Mutating a minibinder against an acyl-CoA thioesterase

The target was an acyl-CoA thioesterase from Actinomycetota.

Target sequence: MDGYRLVRAQEVEFRDLDGLGHVNNAVYLNYLENAKVEYFREVVGAGSLETLGIVADVKIAFRSPAFFGEILAIGIRVGEVGTKSLRFDFEVRGPDERLIAEGSSVHVAFDYETREPVAVPGEWRRRIEAYEAESLATT

Starting binder: SGRRLTREERRRLRRFYRDVRRIVEDGRDLGDLPREDQDFFRDFLRQLSNRRSQEVNFVLGDLIRGEVTAEEFVDEVDDIAAQ

All structures and effects on binding described here came from a prediction model, and none was measured in the laboratory.

The first mutant, Q38R/N57Q/G61A, ranked lower than the starting design, which remained the current lead. In binder helix 2, Arg38 kept the packing of Gln38 on target Phe14 and also reached Phe68. In helix 3, Gln57 preserved both roles of Asn57, packing on target Phe67 and hydrogen bonding to the Phe68 backbone, while Ala61, like the glycine, only grazed target Leu20 and Gly21. Binder Leu30 took over from Phe41 in contacting target Phe14. These modest shifts did not clearly explain the decline.

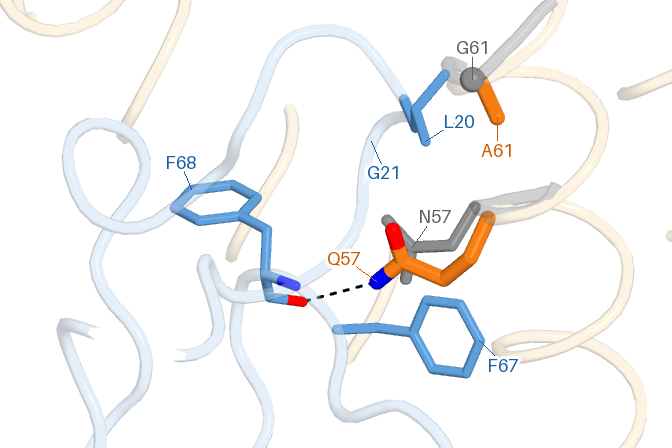
N57Q and G61A near target Leu20, Gly21, Phe67 and Phe68, with old side chains in gray, new ones in orange and target residues in blue. Dashes in these pictures mark polar contacts in a single prediction; some don't hold up in repeat predictions, and the text doesn't count them.

F16L left predicted binding about the same and was not kept. Phe16, in binder helix 1, had rested against target Phe14, whereas the smaller leucine made no steady contact. That particular aromatic pairing therefore seemed dispensable, perhaps because other binder residues also surrounded Phe14.

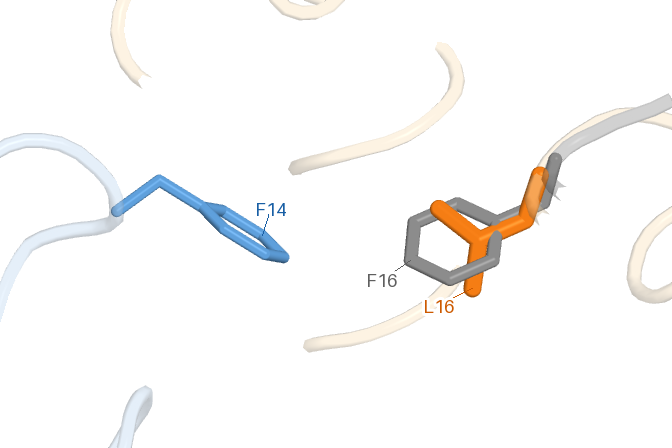
F16L beside target Phe14.

With G31R, the modelled interaction got weaker, and the lead was unchanged. The arginine packed on target Arg15, which this binder loop had only brushed before. Binder Leu30 again replaced Phe41 against target Phe14, and binder Gln54 lost its hydrogen bond to target Asp96. Bringing positive charges together, or giving up the backbone freedom of glycine, may have outweighed the added contact.

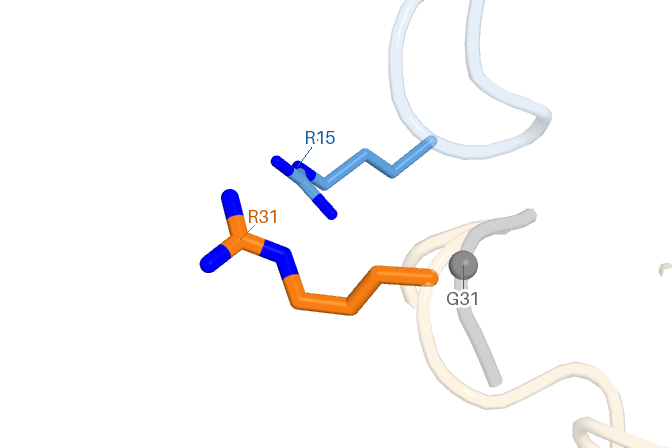
G31R beside target Arg15.

G31R/Q38E/N57T came out far behind in the prediction and was discarded. The model could not place this binder reliably, so its contacts could not be read. The mutations put a negative charge where Gln38 had met target Phe14, and a branched threonine where the Asn57 amide had bonded to the target backbone. Since G31R alone had done less harm, one or both probably added to the loss.

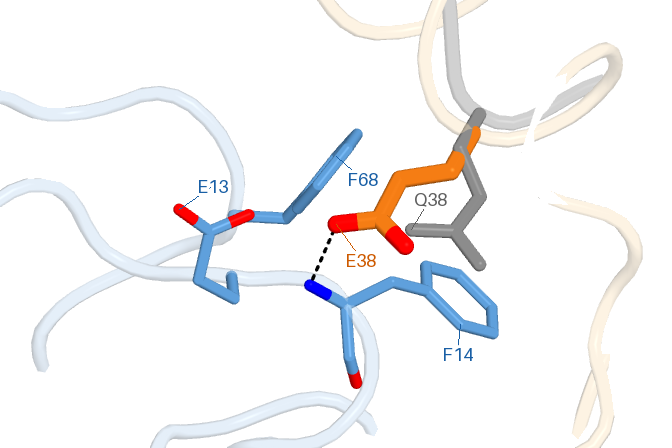
Q38E near target Glu13, Phe14 and Phe68.

R65F ranked level with the current lead and was not adopted. Arg65, in binder helix 3, had donated a hydrogen bond to the backbone of target Leu20, and the phenylalanine packed against that residue instead. Either the two interactions were of similar value or this position contributed little.

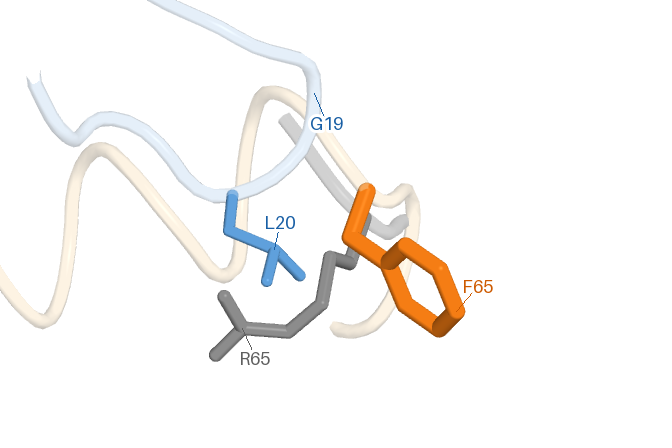
R65F near target Gly19 and Leu20.

N50Q also made no appreciable difference to predicted binding and was set aside. Asn50, in binder helix 3, had scarcely reached target Pro95 and Asp96. The longer glutamine packed on Pro95, but binder Gln54 lost its packing on target Phe67, so the gain may simply have been offset.

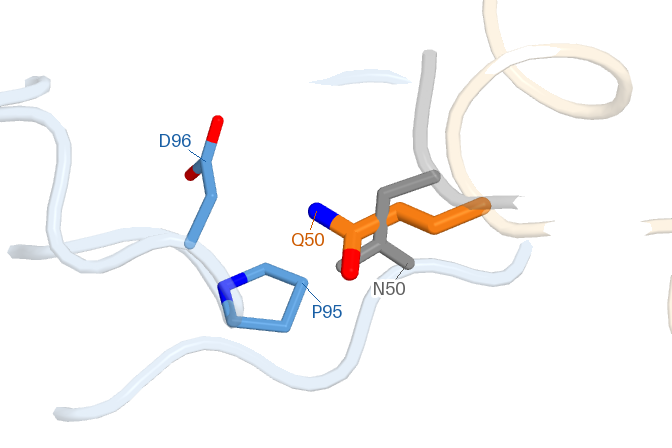
N50Q near target Pro95 and Asp96.

F41L ranked higher and became the current lead. Phe41, in binder helix 2, had touched both Phe14 and Phe68 of the target, and the leucine retained only Phe68. Meanwhile binder Leu30 gained contact with target Phe14, and binder Arg65 formed a hydrogen bond to the backbone of target Gly19. A smaller, still hydrophobic side chain may have let the surfaces settle together more comfortably. The handover from residue 41 to Leu30 was not a sufficient explanation, since it had also occurred in lower-ranking mutants.

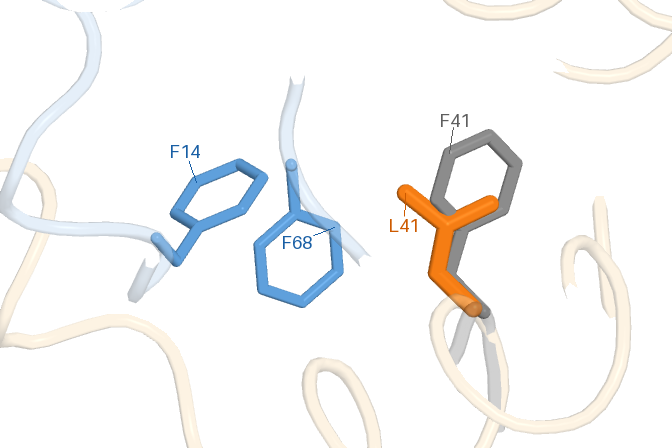
F41L near target Phe14 and Phe68.

On this new background, L30V/G31A/F58M gave weaker predicted binding and was dropped. In the binder loop, Val30 still met target Phe14 but no longer reached Leu17, and Ala31 packed on target Arg15. In helix 3, Met58 kept the contact of Phe58 with target Phe67, and Arg65 gained packing on target Leu20. The shorter reach at position 30 and the loss of the flexible glycine were both plausible costs, though neither was tested alone here.

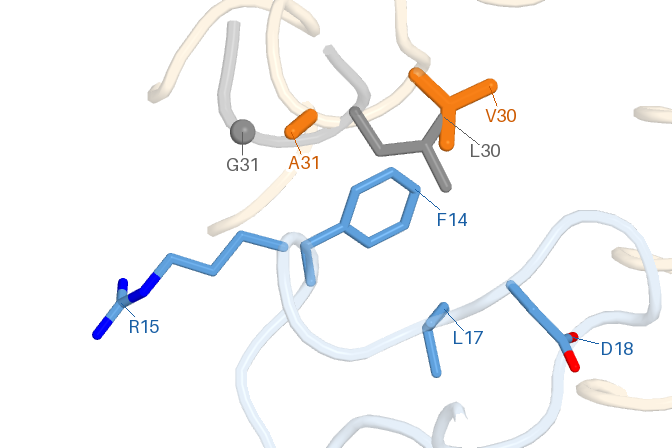
L30V and G31A near target Phe14, Arg15, Leu17 and Asp18.

L30F came out even in the prediction, so Leu30 stayed. The ring maintained the leucine's contacts with target Phe14 and Leu17 and extended to Asp18. Binder Val20 gained packing on target Phe14, while binder Arg65 lost its bond to target Gly19. Position 30 apparently had room for a larger hydrophobic group but drew no net benefit from it.

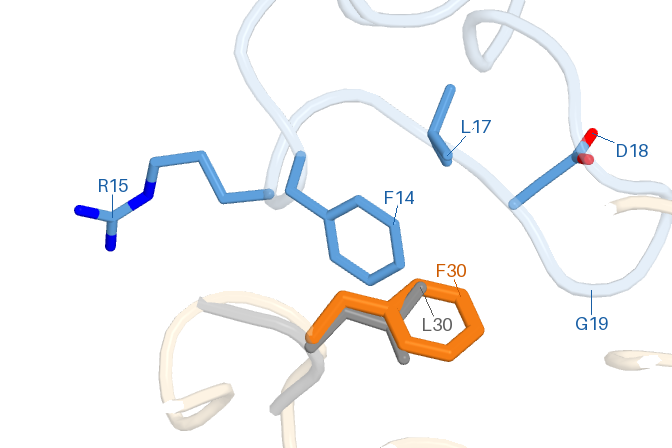
L30F near target Phe14, Arg15 and Leu17 to Gly19.

V20Y made the modelled interaction much weaker and was rejected. Val20, in binder helix 1, had lain just within reach of target Phe14, and the tyrosine packed directly on it. However, binder Leu60 lost its own contact with that ring, and the hydrogen bonds from binder Asn57 and Arg65 to the target backbone at Phe68 and Gly19 disappeared. The bulky tyrosine probably acted as a wedge, gaining a local contact while displacing helix 3.

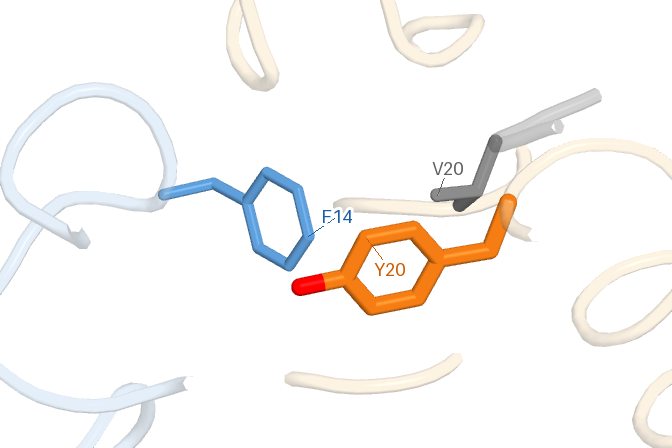
V20Y beside target Phe14.

R42E/N57G/I64F ranked far lower, with no trustworthy model of the complex, and was not pursued. Arg42, in binder helix 2, had formed salt bridges with target Glu11 and Glu13 and packed on Phe68, so a glutamate there would be expected to repel its former partners. Gly57 lacked the side chain that had bonded to the target backbone and could have loosened helix 3, while Phe64 added bulk where isoleucine had lain against target Gly19. Any of these could have contributed.

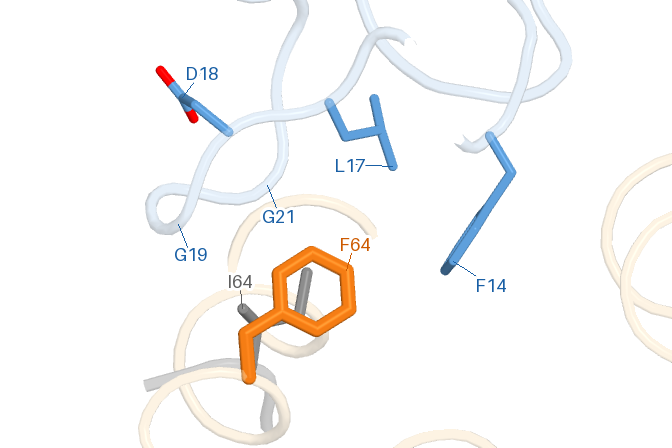
I64F near target Phe14, Leu17, Asp18, Gly19 and Gly21.

D29S/Q38F/G61Q likewise fell well behind the current lead in the prediction and was discarded. Binder Ser29 lost the aspartate's marginal contact with target Arg15, and Phe38 packed on target Phe14 as the glutamine had. Binder Gln61 pressed against target Gly21 and His22, and the bond from binder Arg65 to target Gly19 was lost. A long side chain in place of glycine may have held helix 3 away from this target loop, although its effect was not isolated.

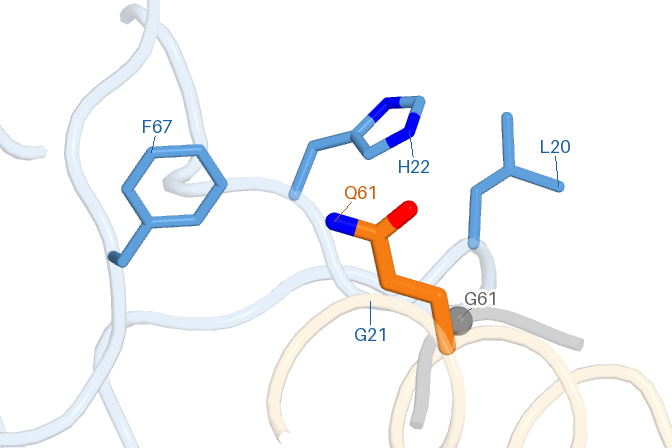
G61Q near target Leu20, Gly21, His22 and Phe67.

I64H left the modelled interaction essentially unchanged and was not retained. The histidine in binder helix 3 packed on target Gly19, as isoleucine had, and added a hydrogen bond to its backbone, but binder Leu60 lost contact with target Phe14. The site evidently tolerated a polar ring, with the new bond perhaps balancing the lost packing.

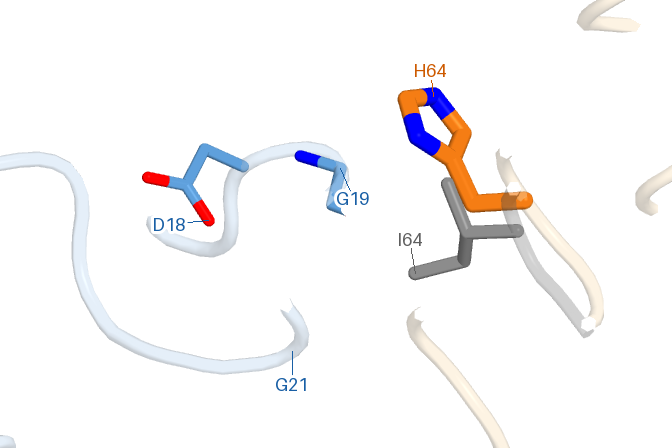
I64H near target Asp18, Gly19 and Gly21.

For F16W/L30K/I64L, predicted binding was weaker, and the lead stood. Binder Trp16 and Leu64 preserved the contacts with target Phe14 and Gly19, respectively, while Lys30 touched target Phe14 but not Leu17. Binder Val20 gained packing on Phe14, and binder Arg65 lost its bond to Gly19. Lysine may have suited this hydrophobic patch poorly. Like Val30, it gave up target Leu17 in a lower-ranking mutant, but both had arrived with other mutations.

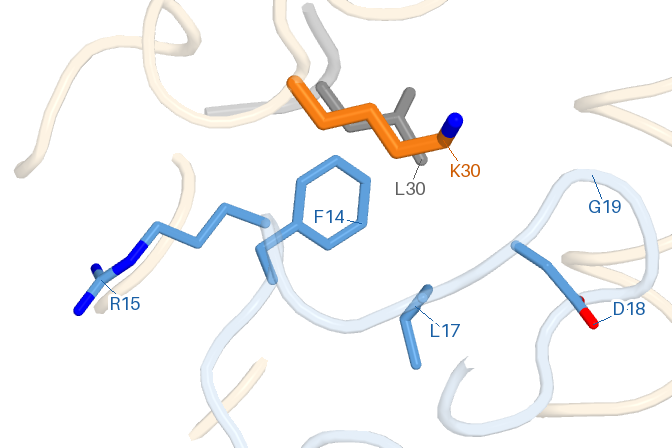
L30K near target Phe14, Arg15 and Leu17 to Gly19.

F58L came out ahead in the prediction and became the current lead. Phe58, in binder helix 3, had packed on target Phe67, whereas the leucine made only glancing contact with Leu20, His22 and Phe67. No new interaction accounted for the gain. The compact, helix-favoring leucine may simply have fitted this site more easily than a ring.

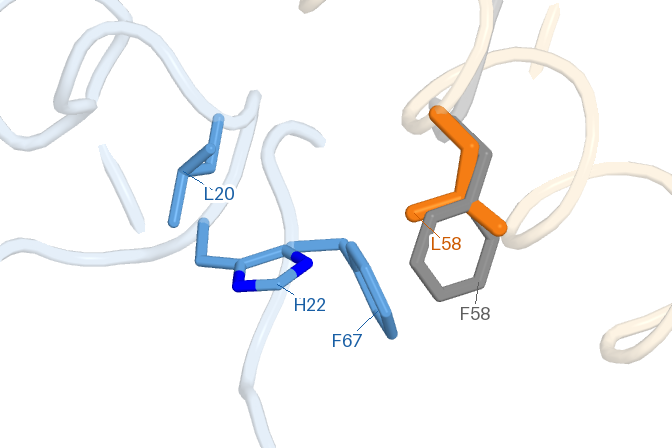
F58L near target Leu20, His22 and Phe67.

L33W/L41F/Q54D ranked much lower and was abandoned, the model finding no dependable placement for it. Tryptophan enlarged a binder loop residue that had packed on target Phe14, and L41F undid an earlier improvement. Asp54 replaced a glutamine lying against target Phe67 and brought negative charge near target Asp96. Crowding and repulsion were both reasonable explanations, but they could not be separated.

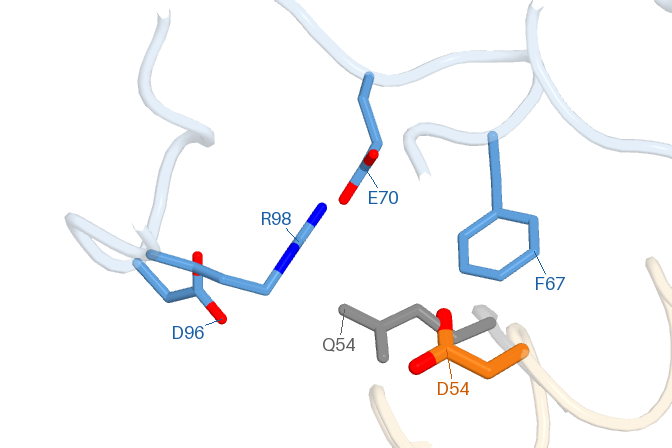
Q54D near target Phe67, Glu70, Asp96 and Arg98.

With L13F/D29E/R65S, the modelled interaction got stronger, and all three mutations were carried forward. Binder position 13, in helix 1, had no steady target contact before or after, and binder Glu29 lost the aspartate's faint contact with target Arg15. Binder Ser65 gave up the arginine's hydrogen bond and packing at target Gly19, which it now only skimmed. The contacts did not explain the improvement, and no single mutation could be credited. As with R65F, however, the arginine appeared dispensable.

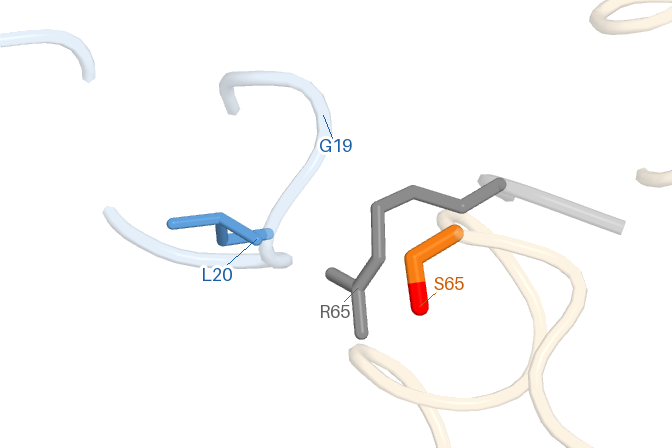
R65S near target Gly19 and Leu20.

The best design overall thus carried L13F/D29E/F41L/F58L/R65S. It ranked far higher than the starting binder and had a confidently predicted interface, in which binder Leu58 did pack on target Phe67.

Final binder: SGRRLTREERRRFRRFYRDVRRIVEDGRELGDLPREDQDFLRDFLRQLSNRRSQEVNLVLGDLISGEVTAEEFVDEVDDIAAQ

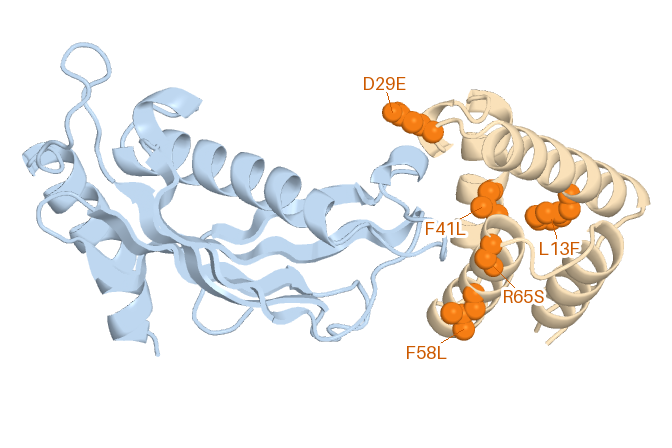
The final complex, with the target in pale blue, the binder in pale orange and side chains that differ from the start as orange spheres.

The predictions favored a binder that covered the target's aromatic residues without crowding them. Target Phe14 was surrounded by binder Phe16, Leu30, Leu33, Gln38 and Leu60, with a small valine nearby at position 20, and position 30 accepted leucine or phenylalanine, both of which reached target Leu17. Target Phe68 was met by binder Leu41, Arg42 and Leu45, and Phe67 by Gln54, Asn57 and Leu58. Leucine was preferred to phenylalanine at both 41 and 58, while isoleucine or histidine served at 64 against target Gly19.

The favored designs also kept a set of polar contacts: binder Arg42 with target Glu11 and Glu13, Arg46 with Glu11, Gln54 with Asp96, and Asn57 with the Phe68 backbone. Single mutants argued against tyrosine at binder position 20 and arginine in place of Gly31. Combined mutants suggested, less firmly, avoiding acidic residues at 42 and 54, side chains at 30 that miss target Leu17, and replacements for Asn57 or Gly61. Throughout, an added contact was a poor guide to predicted binding unless the rest of the interface stayed in place.